Designing a minibinder against a bacterial integron gene cassette protein

Target sequence: MPSSTQHAAHALPMLLDATKGSIQLGNLPILIGPTLTRDEARVAFATLMHGERDVGTGYVWLSLHQLSLGGAPAGISLCFHGQQLDMVTMGVNLPGATLEDGWPTQAAIDAEVAFMRRTLGAALGRKLAGGHARFDWGEAWARFDPKGFMASSGIRYAPRP

Starting binder sequence: MTFRDWVENAEDGSSSSGFAPYFSDKLFEKLSKEFPNLSKSEIFLMVREEMRAERLSYEMAER

A model of the two together, with the target as the first chain:
Amino acid sequence: MPSSTQHAAHALPMLLDATKGSIQLGNLPILIGPTLTRDEARVAFATLMHGERDVGTGYVWLSLHQLSLGGAPAGISLCFHGQQLDMVTMGVNLPGATLEDGWPTQAAIDAEVAFMRRTLGAALGRKLAGGHARFDWGEAWARFDPKGFMASSGIRYAPRP
Amino acid sequence: MTFRDWVENAEDGSSSSGFAPYFSDKLFEKLSKEFPNLSKSEIFLMVREEMRAERLSYEMAER
């Protein structure tokens, strides 16, 4: 009885849509996308939230867990400018990732970057050449961030007129 | 660069990124208390996501 693997079975899969850069979380009735407001997100994703950070410049970040992306446990953060969703960041735990003192090694980070380039590329129908792609609705990236010693991936929506 | 090298740069004040390993330790401690039934791996995923958001918020503030 493999009860130790149940945590992955409870994660909500993230399904990205290439047309508007929207993200469906499992069967939840609210879609992550350009029209999602901060107040709606706080209510809709309350049970998924583990952090909120008010930068003090009009930007607020909501961080969520209990998700999966491409079959891997995932977390995201939603960055709002006022009520308008500006950016969604993403990260995953890959099986077999090597950790040193609870932090991924460079090799594990490189593997996450490669995984995110493949996974976002497939989901969005666009190769992330050089770790970046542009769309009518915005952009997507998957790169190494040496200042944070971490993989950095996500999407950003173009400013609305 | 390794994680240990990155940590030592922050402790020496040779980086102005504002990212320090004790941020990660404090956040891990906080989330572990809030979610006592989650594995270390699950907690570290949350830690990394919150630190990624903080890292990007610094870059956006510089723009």

All structures and effects described here come from computation, and none was measured in an experiment.

1. What happens when the starting binder takes G13Y in a loop and A53N in its third helix? Binding is predicted to stay about the same, so the starting design remains the reference, the best design so far. Binder position 13 makes no lasting contact with either side chain. Asn53 keeps alanine's contact with the target's Trp61 and adds hydrogen bonds to its Ser63, Ser77 and Thr89. The binder's Glu49 loses its own bond to Thr89, so the new bonds may partly replace old ones.

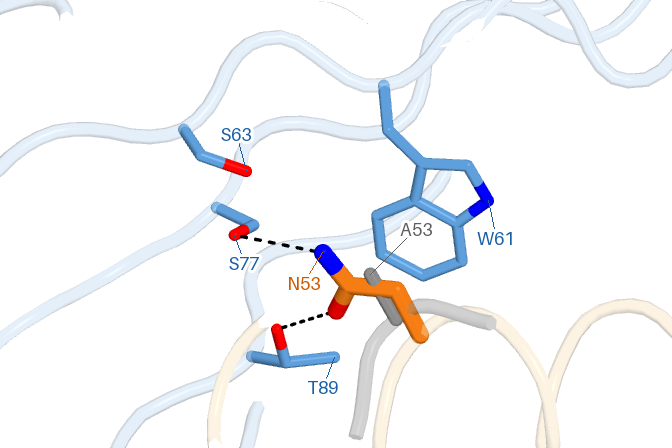
A53N beside target Trp61, Ser63, Ser77 and Thr89, with the old side chain in gray, the new one in orange and target residues in blue. In every panel, a dashed line is a polar contact in that particular model; the description keeps to bonds found in a majority of the models.

2. How does the binder respond to F19N in a loop and F44S in the third helix? No real change in binding is predicted, and neither substitution is kept. Asn19 gives up phenylalanine's contact with target Gly148, while Ser44 only grazes target Leu99 and Gly102, where Phe44 rested against Gly102. Both rings therefore seem dispensable.

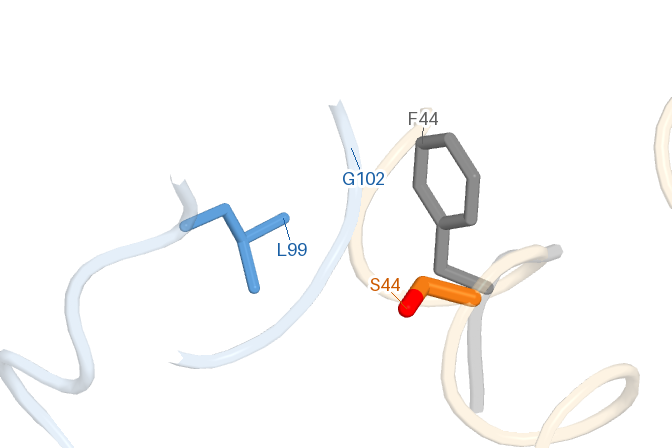
F44S with target Leu99 and Gly102.

3. What do F44A, E49T and M51V, all in the third helix, do together? They are predicted to boost binding, and this variant becomes the reference. Ala44 sheds the contact with target Gly102. Thr49 stays against target Gly75 and Ile76 and bonds to Ser77 through its backbone, but lacks glutamate's bond to Thr89. Val51 keeps methionine's contact with target Trp103 and adds Met150. Smaller side chains may let the helix sit more comfortably, though no single substitution can be credited.

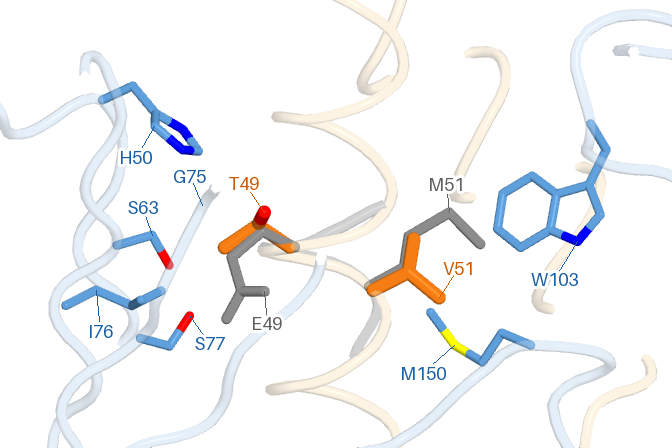
E49T and M51V with target Gly75, Ile76, Ser77, Trp103 and Met150.

4. What is the effect of S16Y in a loop and M60W near the binder's C terminus? Predicted binding holds level, and the reference stands. Tyr16, like serine, only brushes the target around Lys147. Trp60 extends methionine's contact with target Tyr59 to Trp61 and Cys79, while the binder's Leu56 loses touch with target Thr89. There appears to be room for these large rings but little reward.

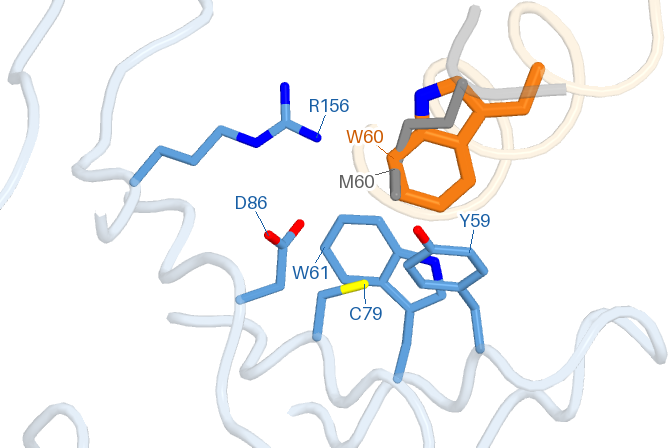
M60W with target Tyr59, Trp61 and Cys79.

5. What follows from M1E at the N terminus with R48W and R52L in the third helix? The variant is predicted to bind about as well as the reference and is not adopted. Glu1 loosens methionine's contact with target Phe149. Trp48 loses arginine's hydrogen bond to target Asn93 but keeps Trp103 and Pro104 and reaches Leu99. Leu52 trades a bond to the backbone of target Ala151 for contact with Ser152, still lying against Thr89 and Met150. Nonpolar packing seems able to stand in for these two arginines.

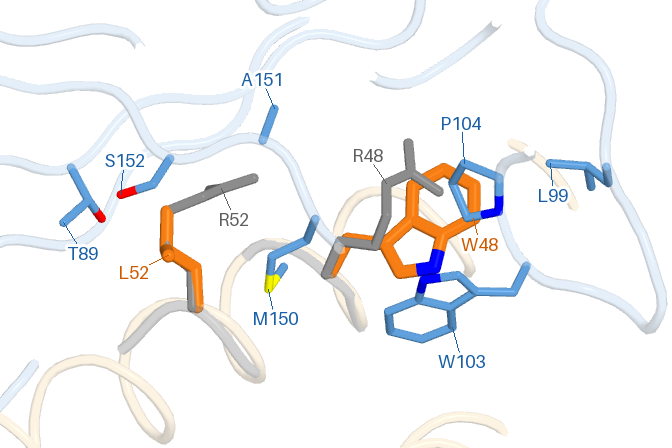
R52L and R48W with target Thr89, Leu99, Trp103, Pro104, Met150 and Ser152.

6. How does W6T in the first helix fare alongside T49E, which restores the original glutamate? The pair leaves predicted binding essentially unchanged and is set aside. Thr6 retains only Phe149 of the target, losing tryptophan's contacts with Lys147 and Gly148 and its bond to the Pro146 backbone. Glu49 regains side-chain hydrogen bonds to target Ser77 and Thr89. Loss and gain may cancel, or neither may matter much.

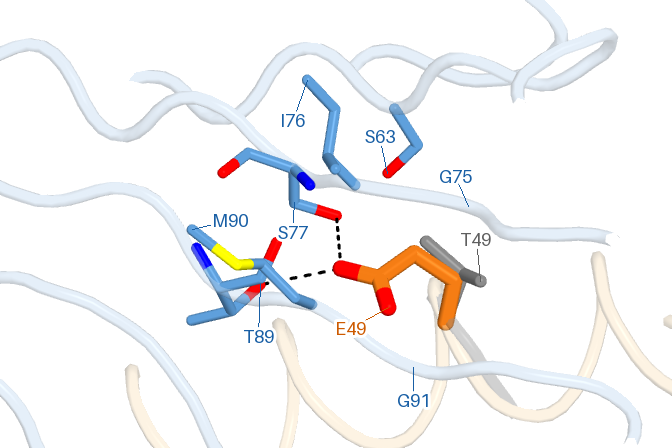
T49E with target Gly75, Ile76, Ser77 and Thr89.

7. What comes of F35I, in the loop before the third helix, combined with R52M? This is predicted to diminish binding sharply, so the reference stays. Phe35 lay against the target's His50 and His65, whereas Ile35 has no steady contact. Met52 loses the bond to target Ala151 but packs against Thr89, Met90, Met150 and Ser152, much as leucine did without harm in variant 5. That makes the missing ring at 35 the likelier cause, although the binder's Arg4, Trp6 and Ser41 also lose polar contacts.

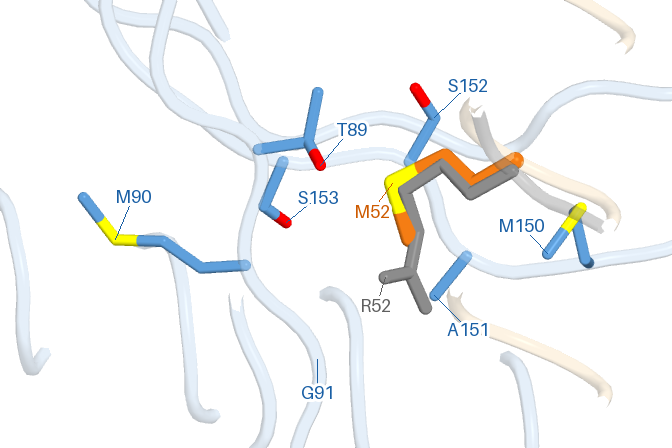
R52M with target Thr89, Met90, Met150, Ala151 and Ser152.

8. Suppose the binder takes S16P in a loop, L31T in the second helix and L45K in the third: what then? The three are predicted to diminish binding greatly and are discarded. Positions 16 and 31 had only glancing contacts to begin with. Leu45 fitted against target Pro73, Ala74, Val92 and Asn93; Lys45 instead touches Gly91, bonds to the Val92 backbone and forms a salt bridge with Glu112. A charged group probably compensates poorly for lost packing on this largely nonpolar patch, though the other two substitutions could disturb the binder's fold.

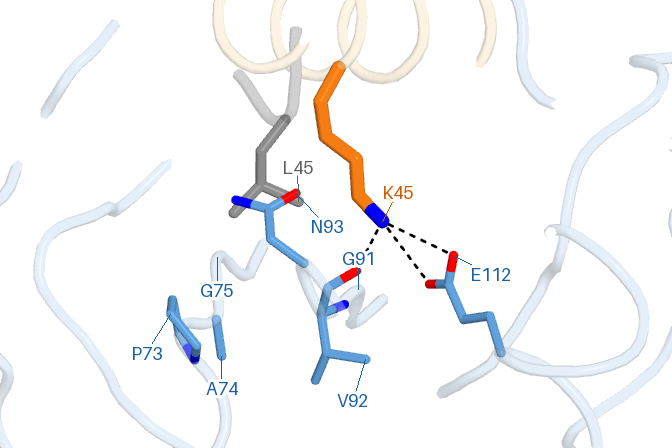
L45K with target Pro73, Ala74, Gly91, Val92, Asn93 and Glu112.

9. What is the result of R52W and A53L, neighbors in the third helix? Together they are predicted to diminish binding severely, and the reference is retained. Arg52 lay against target Thr89 and Met150, and Ala53 against Trp61. The variant cannot be placed on the target with confidence, so its contacts are unknown. Two enlarged side chains next to each other may crowd this face of the helix.

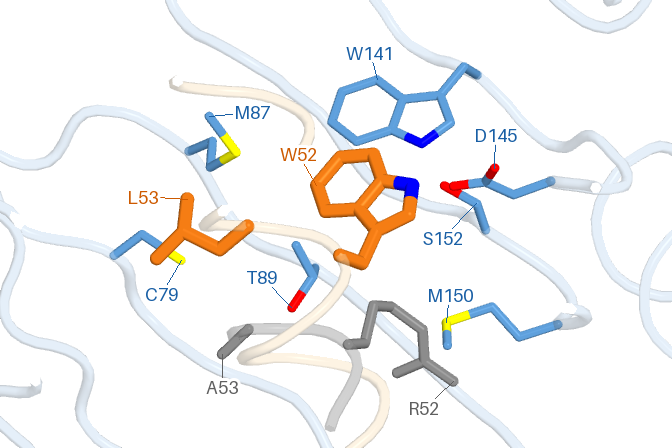
R52W and A53L with target Thr89, Trp141, Met150 and Ser152.

10. How do A53P and R55H, both in the third helix, affect the binder? They are predicted to diminish binding by a wide margin and are not carried forward. The binder shifts on the target. Pro53 touches target Trp141 as well as Trp61, while His55 keeps none of arginine's contacts with Asp145, Lys147 and Gly148. Proline cannot donate the backbone hydrogen bond a helix needs, so distortion at 53 is a plausible cause.

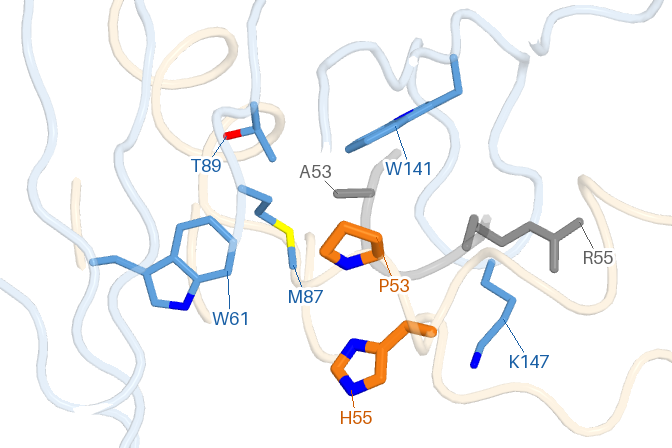
A53P and R55H with target Trp61, Trp141 and Lys147, the old binder overlaid on the new pose.

11. What about F3I and R4N in the first helix, with E42L in the third? Binding is expected to be much as before, and the reference does not change. Ile3 meets the same target residues as phenylalanine, Trp103 and Phe149. Asn4 turns a salt bridge with target Asp101 into a hydrogen bond, and Leu42 finds target Pro73 where glutamate only skimmed Asn93. Neither the ring at 3 nor the charge at 4 looks essential.

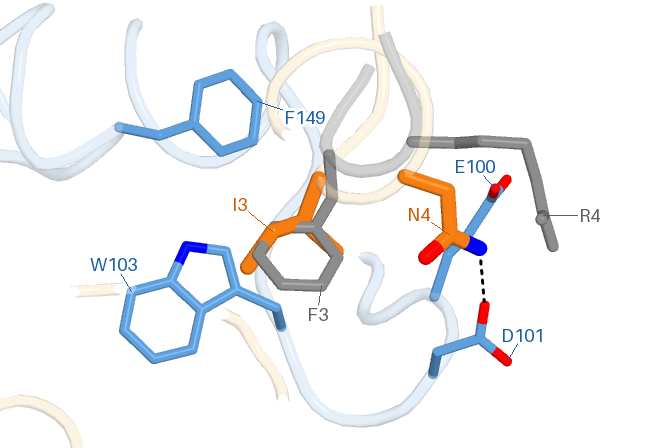
F3I and R4N with target Asp101, Trp103 and Phe149.

12. What happens when L45F is paired with R55H in the third helix? The prediction is a tie with the reference, which stays in place. Phe45 covers much of leucine's patch, leaving target Pro73 and adding Gly75 and Gly91. His55 replaces the salt bridge to target Asp145 with a hydrogen bond, keeps Lys147 and Gly148 and reaches Met150. Histidine can evidently be accommodated here, which points further toward proline as the problem in variant 10.

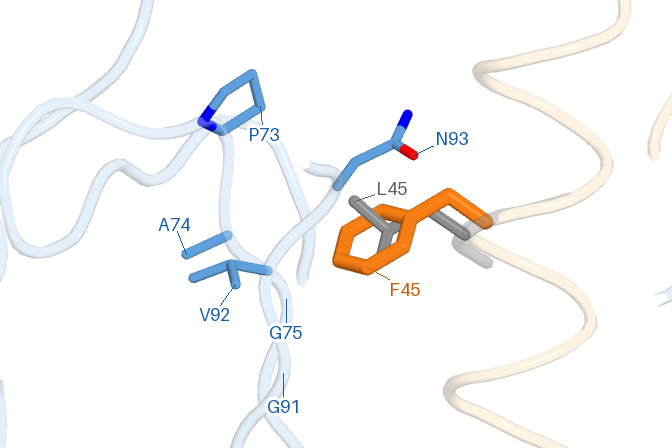
L45F with target Pro73, Ala74, Gly75, Gly91, Val92 and Asn93.

13. What do the loop substitutions S15W and S16Q do together with L56T in the third helix? They make little difference to predicted binding and are dropped. Trp15 and Gln16 barely reach the target near Lys147, offering little more than the serines did. Thr56 keeps leucine's contact with target Trp61 and exchanges Thr89 for Met87, suggesting that a smaller side chain is enough there.

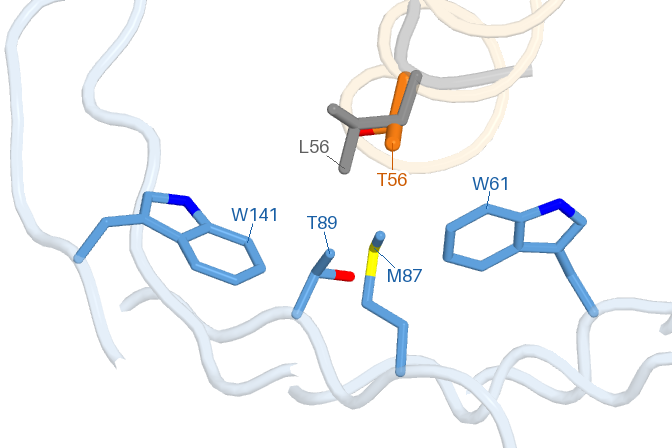
L56T with target Trp61, Met87 and Thr89.

14. How does the binder fare with N37H in a loop and T49Y and R55E in the third helix? The set is predicted to diminish binding drastically and is rejected. No reliable placement on the target emerges, so only the old contacts offer clues. Asn37 had no steady ones. Thr49 sat close against target Gly75 and Ile76, where tyrosine may be too large, and Arg55 paired with target Asp145, which glutamate would be expected to repel. Either could be responsible.

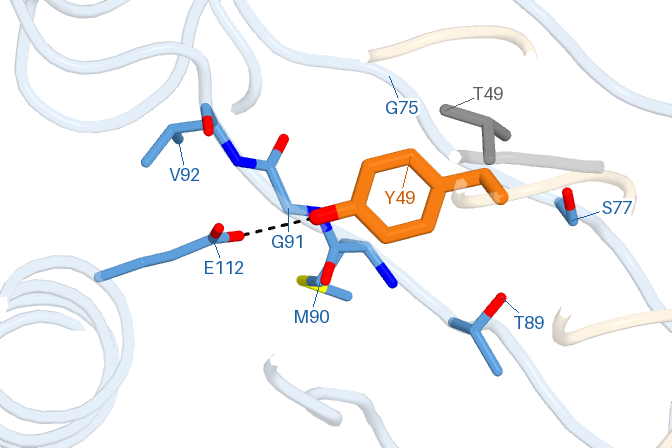
T49Y with target Gly75, Ser77, Thr89 and Gly91.

15. What is the outcome of A53Q and L56F, about a turn apart in the third helix? This variant is predicted to diminish binding, leaving the reference as it is. Gln53 keeps alanine's contact with target Trp61 and adds hydrogen bonds to Ser63 and Ser77. Phe56 adds target Met87 and Trp141 to leucine's Trp61 and Thr89. These gains do not explain the decline; perhaps the added bulk lifts the helix a little, since the binder's Thr49 loses touch with target Gly75.

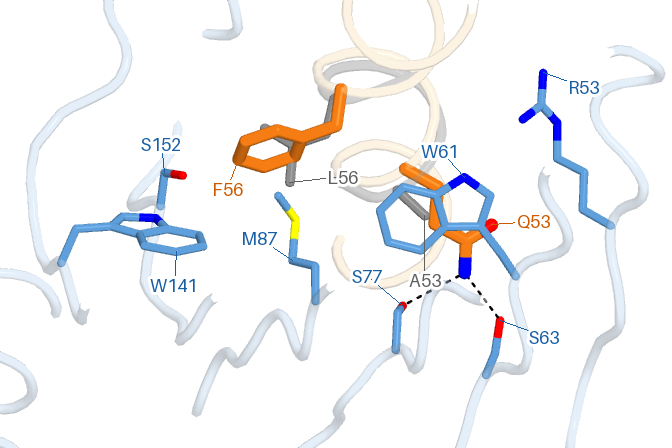
L56F and A53Q with target Trp61, Ser63, Ser77, Met87 and Trp141.

16. What results from A20I in the second helix combined with R55H? The combination is predicted to boost binding, and it becomes the new reference. Ala20 had no steady contact, but Ile20 packs against target Trp103 and Gly148. His55 again swaps arginine's salt bridge for a hydrogen bond to target Asp145 and adds Met150, and the binder's Ser16 gains a backbone-to-backbone bond with target Lys147. Since R55H brought no gain in variant 12, the new nonpolar contact at 20 is the likelier source, though it is not tested alone.

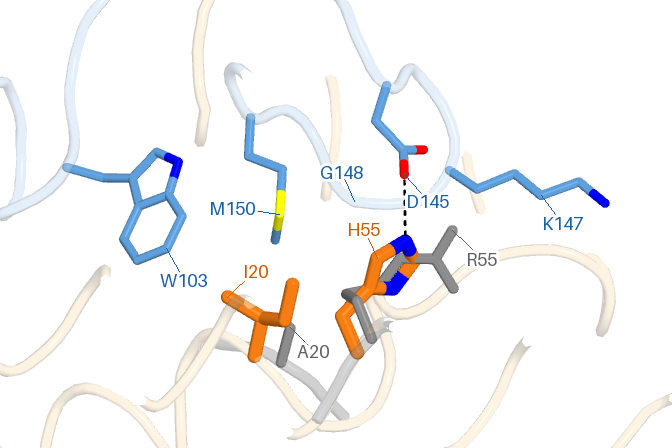
R55H and A20I with target Trp103, Asp145, Lys147, Gly148 and Met150.

17. What do S16D in a loop and M46L and A53N in the third helix do to this reference? They are predicted to diminish binding and are not kept. Asp16 preserves the backbone bond to target Lys147, and Leu46 preserves methionine's contacts with target His50 and His65. Asn53 stays on target Trp61 and adds bonds to Ser63 and Ser77, but the binder's Thr49 loses its hold on Ile76 and Ser77. The two positions may compete, although A53N was tolerated in variant 1, with glutamate at 49, and the cause remains uncertain.

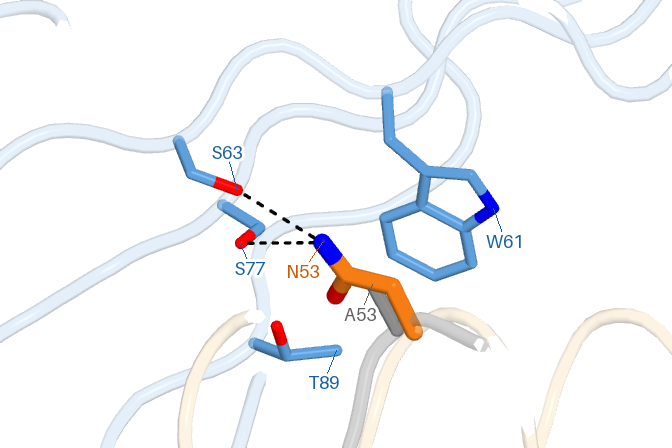
A53N with target Trp61, Ser63, Ser77 and Thr89.

18. What is the effect of F35Y, in the loop before the third helix, together with L45F? Predicted binding neither rises nor falls appreciably, so the reference holds. Tyr35 keeps phenylalanine's contacts with target His50 and His65 and adds a hydrogen bond to the backbone of target Met49. Phe45 again trades target Pro73 for Gly75 and Gly91. Both sites appear to accept a six-membered aromatic ring.

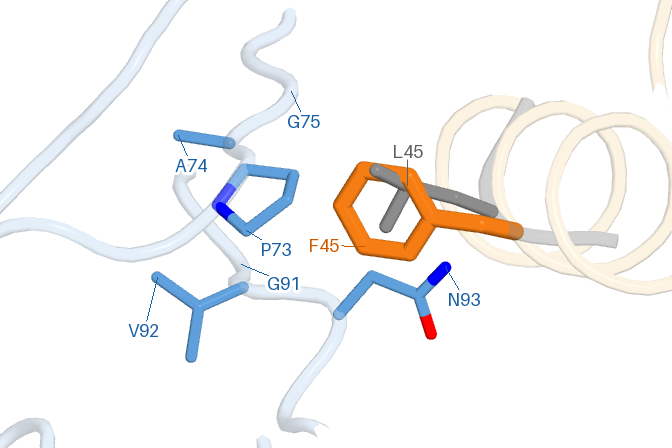
L45F with target Pro73, Ala74, Gly75, Gly91, Val92 and Asn93.

19. How do F3M in the first helix, F35H in a loop and L45W in the third helix play out? The variant is predicted to diminish binding and is not adopted. Met3 still touches target Trp103 and Phe149, but His35 barely reaches the target's His50 and His65, on which phenylalanine rested. Trp45 adds target Gly75 and Gly91 to leucine's patch, while the binder's Ser41 and Arg48 lose their hydrogen bonds to target Asn93. Weaker packing at 35, excess bulk at 45 or both may be to blame.

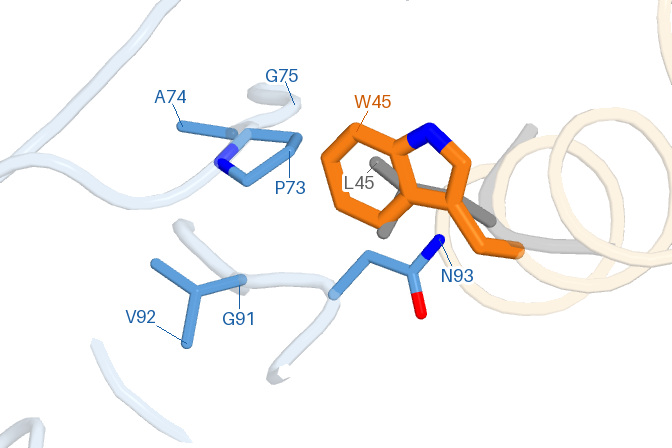
L45W with target Pro73, Ala74, Gly75, Gly91, Val92 and Asn93.

The best design overall is variant 16, which carries A20I, F44A, E49T, M51V and R55H and is predicted to bind better than the starting design.

Final binder sequence: MTFRDWVENAEDGSSSSGFIPYFSDKLFEKLSKEFPNLSKSEIALMVRTEVRAEHLSYEMAER

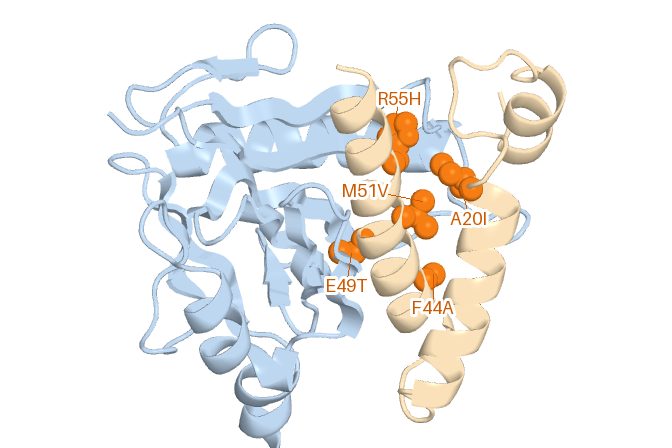
The whole final complex, with the target in pale blue, the binder in pale orange and the side chains that differ from the start as orange spheres.

The predictions favor a binder whose third helix lies closely along the target's strands, with modest side chains at the center: threonine or glutamate at binder position 49, by target Ile76 and Ser77, and alanine at 53, against target Trp61. They favor leucine or phenylalanine at 45, on the patch around target Ala74 and Val92, and phenylalanine or tyrosine at 35, against target His50 and His65. Around target Trp103 and residues 147 to 150, they favor nonpolar packing from the binder's Ile20 and Val51, supported by positions 3 and 6. Position 55 is suited to a hydrogen-bond donor for target Asp145, either histidine or arginine.

Because substitutions always came in groups, the features to avoid are inferred. The predictions disfavor variants with isoleucine or histidine at binder position 35, lysine or tryptophan at 45, tyrosine at 49 together with glutamate at 55, proline at 53, or added bulk at 53 along with 52 or 56. Extra hydrogen bonds from position 53 and large rings at 15, 16 or 60 bring no predicted gain in the combinations tried.